# Substitutions in a minibinder against cytochrome c oxidase assembly factor 6

The target is cytochrome c oxidase assembly factor 6 from Mortierellaceae.

Target sequence: MTATAGNDEVKHPSRADRQNCWKVRDAYFECLNSNNIVDPSKPEAASVCQDLRSLYENGCMKSWVDYFNKRRVLEVEQKELLERMRAQHKAVEERAAAAAEAAKTKESA

Starting binder sequence: SKEEKLLKAKALIMLASFKLRDKLPSDEAPKVIEKFDDNLEKAKSLEEIKKVLEDFLEKMLAIEDLSEDIKDKVKKFVEKAKEYLKKQ

Folding the sequences together gives this model.
């Protein structure tokens, strides 16, 4: 616990405070992963991982909680977008291969 | 297509930027990152993404409590992202 000399009511996180925040964040997000929940702000998140959620929200500054929650959602969304693009490319390749095979069968017939 | 290249560039650059977040000690940095993410989402061309990256660099380097190590990582991130954009 840092000593605050000025009583300005602003507390800056120490290195230990940040490390604790990251630890409780990771524990909560891993619990959400286990429950197949992405977005902590959605109603389905309110009924799971409640003890870990409380530790996370009390262990991190509000601005960090808001950022990490948004980052988690954005990270999943961007990874899913990239995967959809990869899957579309693969499907086009498979359709082209099937059409080429069908052309061979038609030619032989 | 141009749209697919734009969406892919945004996704890769946004994901790469998240690596910087865990190393930032300042409460000011999350606001700069959130602004960057918003501006990146709104960008409508690779040239606009370049401008968003340059604005992000300027704002991050203006954070007084940022260590020289973190400033170097931000510079390298922006440099790599701009190089990726040139290849597209």
């Amino acid at each position: 616990m840092t000593a605050t000399a000025g009583n300005d009511e602003v507390k800056h996180p120490s290195r230990a405070d940040r490390q604790n925040c990251w630890k409780v964040r990771d524990a909560y997000f891993e619990c959400l992963n286990s429950n197949n929940i992405v977005d902590p702000s959605k109603p389905e998140a309110a009924s799971v991982c409640q003890d870990l959620r409380s530790l996370y929200e009390n262990g991190c500054m509000k601005s960090w909680v808001d950022y990490f929650n948004k980052r988690r959602v954005l990270e999943v969304e961007q990874k899913e977008l990239l995967e959809r693009m990869r899957a579309q490319h693969k499907a086009v390749e498979e359709r082209a291969a099937a059409a080429a095979e069908a052309a061979k069968t038609k030619e032989s017939a | 297509s141009k749209e697919e290249k734009l969406l892919k560039a945004k996704a890769l650059i946004m994901l790469a930027s998240f690596k910087l977040r865990d190393k930032l000690p300042s409460d000011e940095a999350p606001k700069v990152i959130e602004k960057f993410d918003d501006n990146l989402e709104k960008a409508k061309s690779l040239e606009e993404i370049k401008k968003v990256l340059e604005d992000f660099l300027e704002k991050m380097l203006a954070i007084e409590d940022l260590s020289e190590d973190i400033k170097d990582k931000v510079k390298k991130f922006v440099e790599k992202a701009k190089e990726y954009l040139k290849k597209q």

All structures and changes in binding described here are predicted, not measured.

## Trial 1: L to A at position 24

With L to A at position 24, predicted binding seems to hold. The binder's loop leucine only grazes target W64, so probably contributes little. Alanine makes no lasting contact, and binder D22 loses its salt bridge to target R25 without evident cost. The starting design is retained.

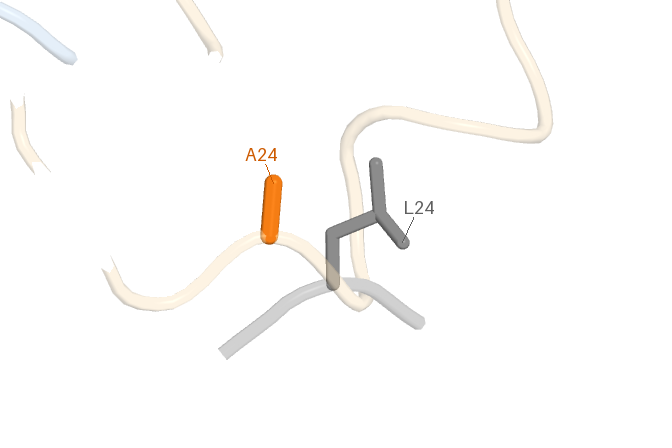
L to A at position 24, with the old side chain gray and the new one orange; target residues, blue elsewhere, are too distant to appear. Only one of the repeated predictions is pictured each time, with dashes for its possible hydrogen bonds; only those that persist from model to model count as bonds in the text.

## Trial 2: K to V at position 8

The modelled interface with K to V at position 8 is likely as good as that of the best design so far. Valine keeps the contact with target L82 and adds M85, while binder K23, D27 and P30 reach target W22, W64 and Y67, respectively. These additions bring no clear benefit, and the substitution is dropped.

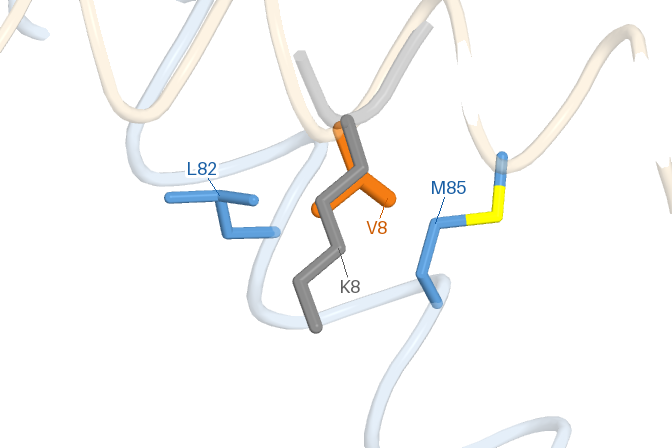
K to V at position 8, with target L82 and M85.

## Trial 3: A to V at position 11, I to T at position 33

The predicted effect of A to V at position 11 with I to T at position 33 is detrimental. Binder A11 originally rests against target Q78 and L82, and binder I33 against target Y67. The variant cannot be placed reliably, and either added bulk at 11 or added polarity at 33 could be responsible.

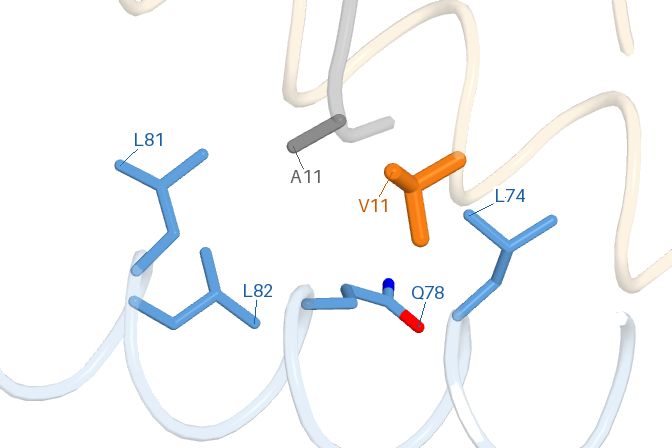
A to V at position 11, with target L74, Q78, L81 and L82.

## Trial 4: A to I at position 11

A to I at position 11 is predicted to lower affinity. No dependable binding mode emerges. The branched side chain probably needs more room than target Q78 and L82 leave around alanine's methyl group.

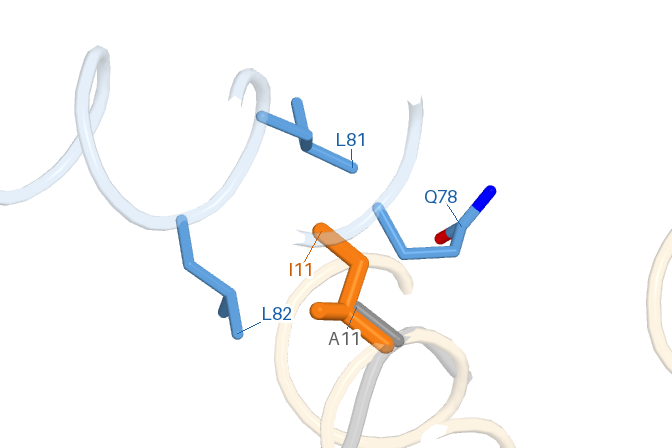
A to I at position 11, overlaid on the earlier pose, with target Q78, L81 and L82.

## Trial 5: F to D at position 18

With F to D at position 18, predicted association deteriorates sharply. Binder F18 lies against target R71, L74 and E75 and has a backbone hydrogen bond with R71. The variant's placement is uncertain, but aspartate removes a broad nonpolar surface and may repel target E75.

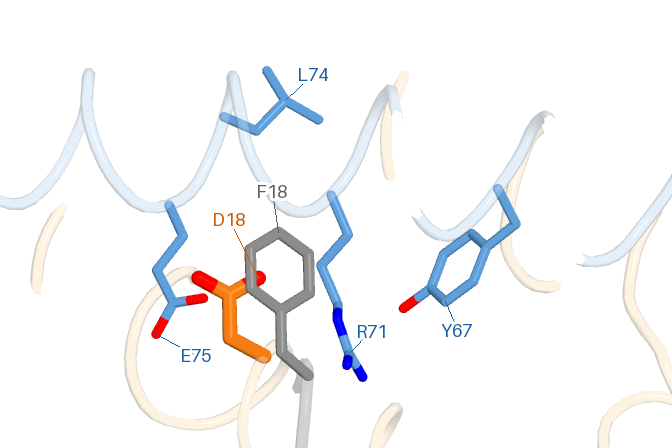
F to D at position 18, overlaid on the earlier pose, with target R71, L74 and E75.

## Trial 6: F to V at position 18

The modelled interface with F to V at position 18 is likely far worse than that of the best design so far. No reliable complex results. Hydrophobicity alone appears insufficient, perhaps because valine cannot span target R71, L74 and E75 as the ring does.

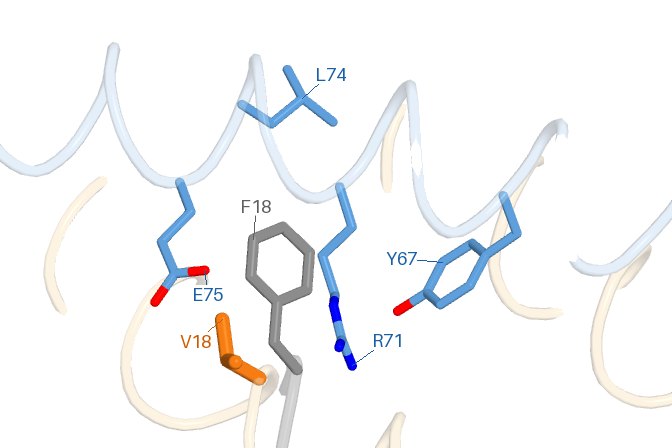
F to V at position 18, overlaid on the earlier pose, with target R71, L74 and E75.

## Trial 7: A to W at position 11

The computed effect of A to W at position 11 on binding is detrimental. The binder's position becomes uncertain, suggesting that the large indole ring cannot fit where alanine meets target Q78 and L82.

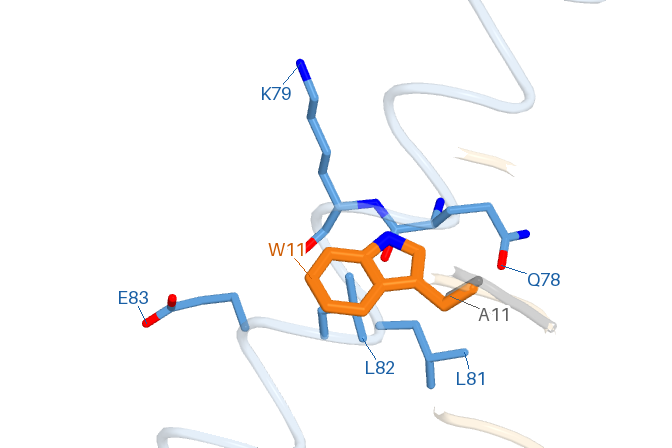
A to W at position 11, overlaid on the earlier pose, with target Q78, L81 and L82.

## Trial 8: A to K at position 11

A to K at position 11 is predicted to lower affinity greatly. The variant has no trustworthy placement. Lysine plausibly both crowds target Q78 and brings a charge against nonpolar L82. The starting design remains the best so far.

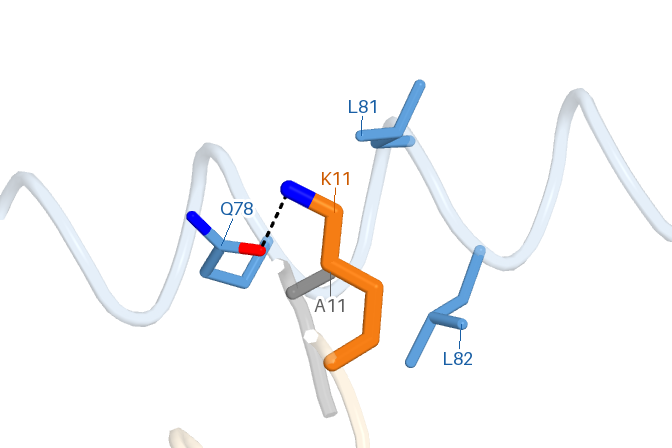
A to K at position 11, with target Q78, L81 and L82.

## Trial 9: I to L at position 33, I to E at position 70

With I to L at position 33 and I to E at position 70, predicted association seems to improve. In binder helix 2, L33 touches target Y67 as isoleucine does. Position 70, in helix 4, has no persistent target contact before or after. The contacts do not explain the gain, and neither substitution can be credited alone. Both are carried forward.

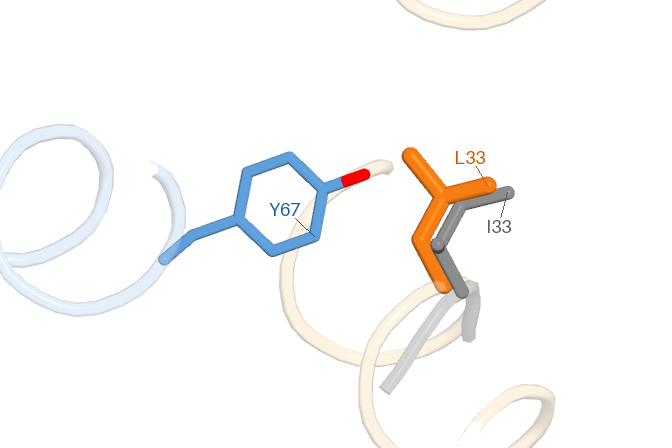
I to L at position 33, with target Y67.

## Trial 10: L to K at position 15, F to Y at position 18

For L to K at position 15 with F to Y at position 18, the modelled interface is likely far worse than that of the best design so far. Binder L15 originally packs against target E75, Q78 and K79, one turn from binder F18. The variant cannot be positioned with confidence; making both residues more polar may disrupt this patch.

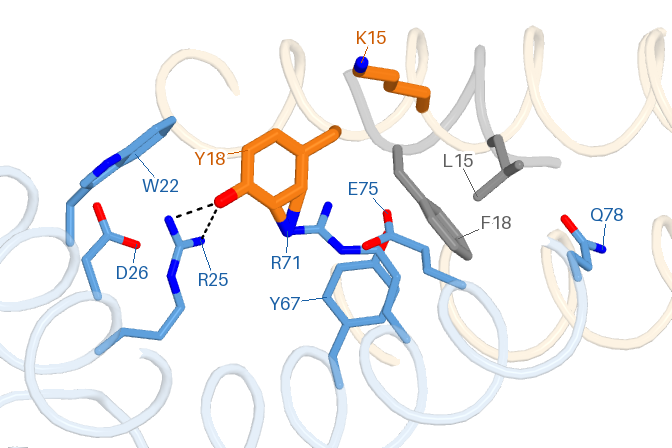
L to K at position 15 and F to Y at position 18, with target R71, E75 and Q78.

## Trial 11: K to I at position 8, F to Y at position 18

The predicted effect of K to I at position 8 with F to Y at position 18 is unfavorable. Binder I8 settles against target L82 and M85, which lysine only brushes. Binder Y18 still touches target R71 and E75 but loses L74 and the backbone hydrogen bond. Those losses may explain the outcome, although tyrosine is not tested alone.

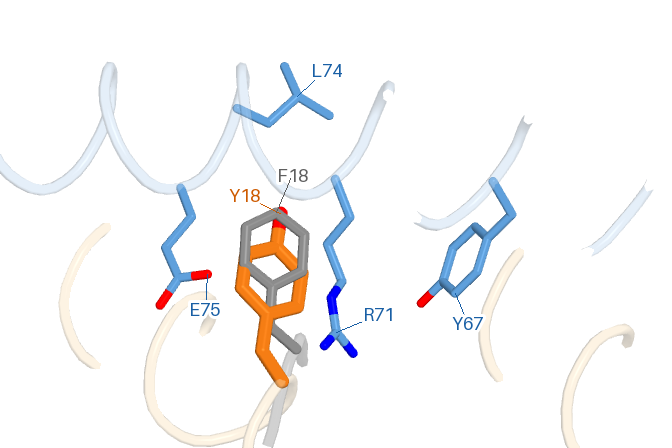
F to Y at position 18, with target R71, L74 and E75.

## Trial 12: P to K at position 25, D to P at position 27

P to K at position 25 with D to P at position 27 is expected to reduce affinity greatly. Beforehand, binder P25 rests on target R18, and binder D27 skims target M61 and W64. No reliable arrangement remains. Lysine may be repelled by target R18, or moving the proline may distort the loop.

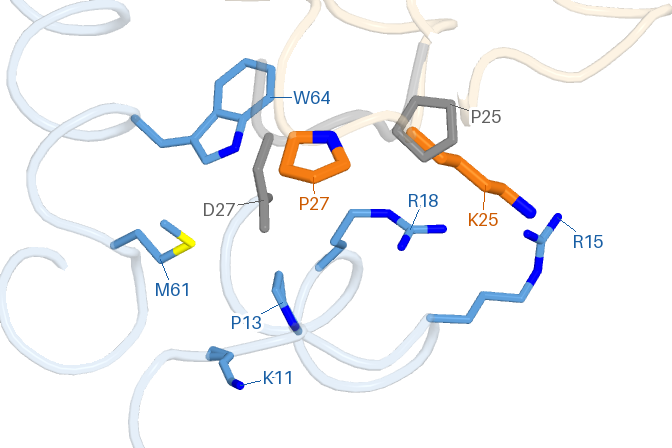
P to K at position 25 and D to P at position 27, overlaid on the earlier pose, with target R15, R18, M61 and W64.

## Trial 13: F to K at position 18

With F to K at position 18, predicted association seems to deteriorate. Binder K18 and R21 both gain salt bridges to target E75, while binder R21 also presses against the like-charged target R71. The new ion pairs apparently cannot replace the ring's packing against target R71, L74 and E75.

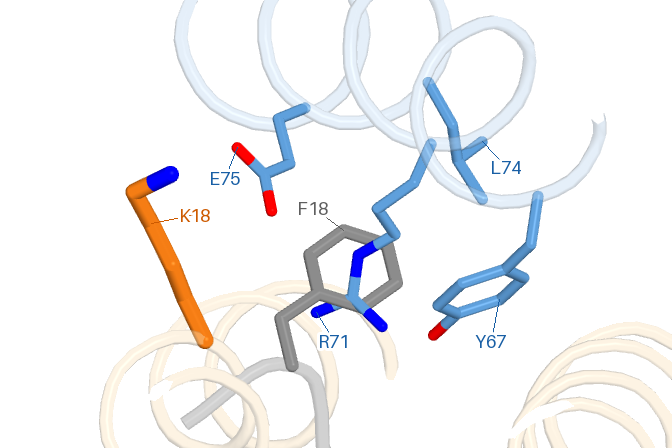
F to K at position 18, with target R71, L74 and E75.

## Trial 14: P to E at position 25, D to A at position 27

For P to E at position 25 with D to A at position 27, the modelled interface likely matches that of the best design so far. Binder E25 exchanges proline's packing for a salt bridge to target R15 and a backbone hydrogen bond to target R18, possibly an even trade. Binder A27 grazes target H12 instead of M61 and W64. Neither substitution is kept.

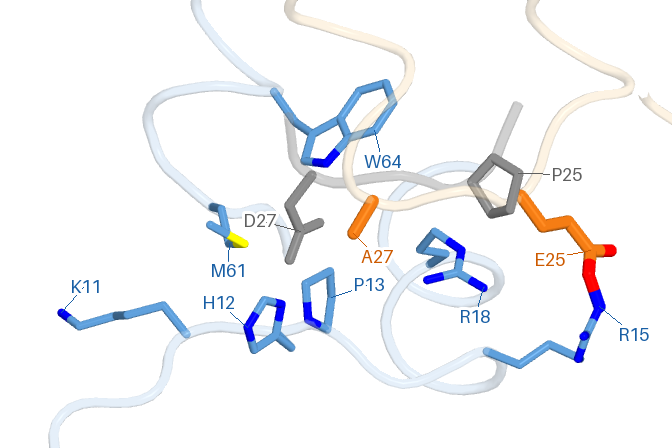
P to E at position 25 and D to A at position 27, with target H12, R15 and R18.

## Trial 15: L to T at position 15, L to F at position 24

The computed effect of L to T at position 15 with L to F at position 24 is detrimental. Binder T15 only brushes target Q78 and L82, giving up leucine's packing against E75, Q78 and K79. Binder F24 lightly touches target W22 and W64, and binder P25 gains a backbone hydrogen bond to target R18. The lost packing is a plausible cause but is not isolated.

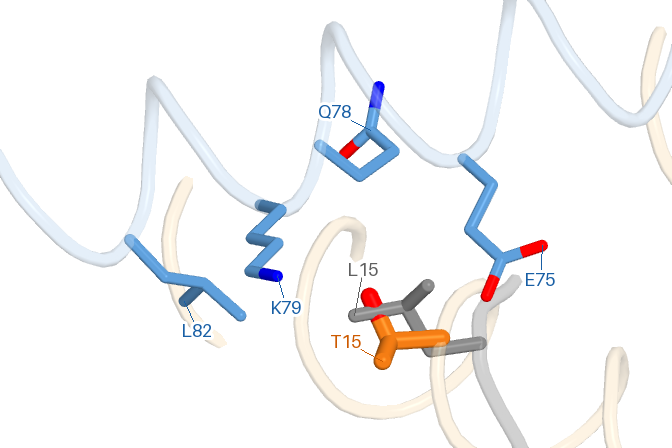
L to T at position 15, with target E75, Q78, K79 and L82.

## Trial 16: D to P at position 27

D to P at position 27 is predicted to enhance affinity greatly. Glancing contacts with target M61 and W64 give way to packing against target R18. Binder D65 gains a salt bridge to that arginine and a backbone hydrogen bond to target R15, although binder F18 loses its hydrogen bond to target R71. Proline may stiffen the loop in a favorable shape, and the loss in trial 12 probably reflects lysine at 25 or the combination. The substitution is carried forward.

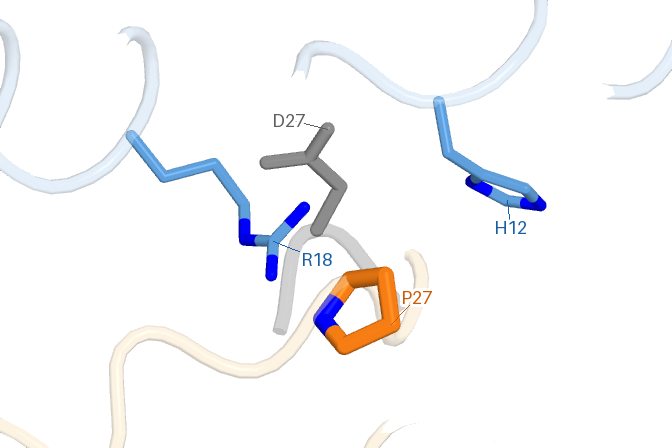
D to P at position 27, the old binder overlaid on the new pose, with target H12 and R18.

## Trial 17: D to W at position 22, P to N at position 30

With D to W at position 22 and P to N at position 30, predicted association deteriorates sharply. Binder D22 forms salt bridges with target R25 and R71, and binder P30 nestles against target S63, W64 and Y67. The variant has no dependable pose, and losing either the charge or the packing could be responsible.

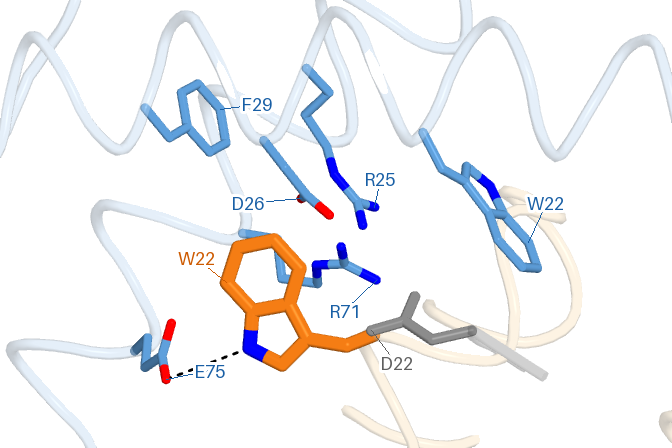
D to W at position 22, with target W22, R25 and R71.

## Trial 18: S to E at position 26, E to S at position 34

For S to E at position 26 with E to S at position 34, the modelled interface is likely worse than that of the best design so far. Binder E26, like serine, hardly reaches target R18. Binder S34 loses glutamate's salt bridge to target K70 and most of its contact with target Y67, the likelier though unproven cause.

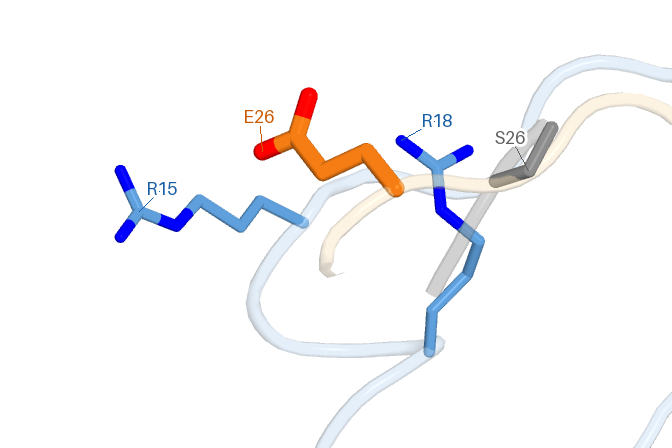
S to E at position 26, with target R15 and R18.

## Trial 19: F to D at position 18

The predicted effect of F to D at position 18 is again strongly detrimental, and the complex becomes uncertain. The improved design apparently still depends on the ring lying across target R71, L74 and E75.

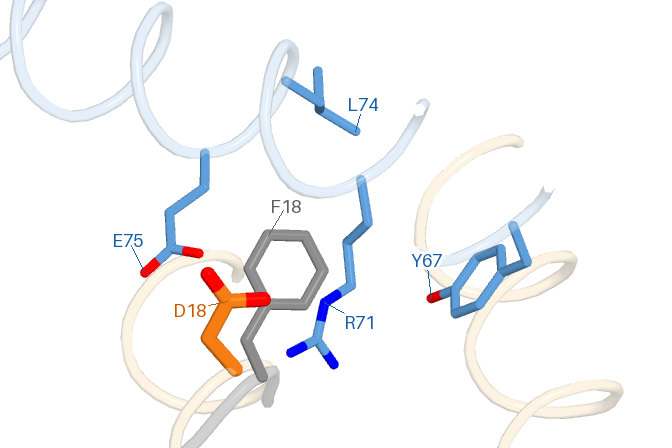
F to D at position 18, overlaid on the earlier pose, with target R71, L74 and E75.

## Final design and what the predictions favor

The best design overall carries D to P at position 27, I to L at position 33 and I to E at position 70. It is predicted to bind far better than the start.

Final sequence: SKEEKLLKAKALIMLASFKLRDKLPSPEAPKVLEKFDDNLEKAKSLEEIKKVLEDFLEKMLAIEDLSEDEKDKVKKFVEKAKEYLKKQ

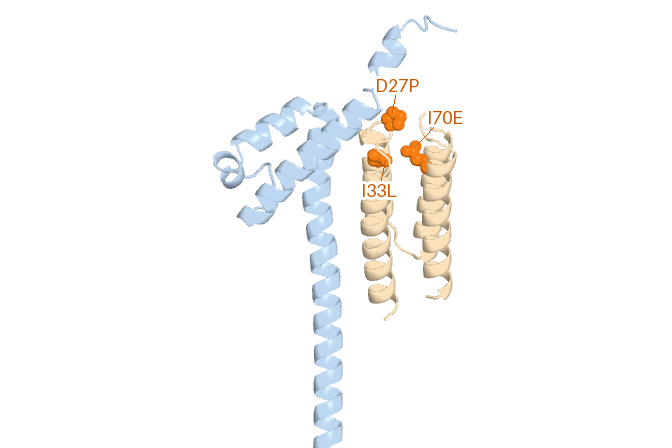
The final complex, with the target pale blue, the binder pale orange and side chains that differ from the start as orange spheres.

Along the target helix from R71 to M85, the predictions favor close nonpolar packing from binder helix 1: a small alanine at 11, leucine at 15 and phenylalanine at 18. Binder positions 8 and 24 are more tolerant. Around target W64 and Y67, the favored design places binder P30 and L33.

The target's basic residues are met by acidic ones. Binder D22 pairs with target R25 and R71, binder E34 with target K70, binder D65 with target R18 and, in the final complex, binder E70 with target R15. Proline at binder position 27, against target R18, gives the clearest single gain.

The predictions disfavor larger residues at binder position 11 and loss of the ring at 18, even in exchange for a salt bridge. Paired substitutions also suggest, less firmly, avoiding polar residues at 15, positive charge at 25 and removal of the acids at 22 and 34.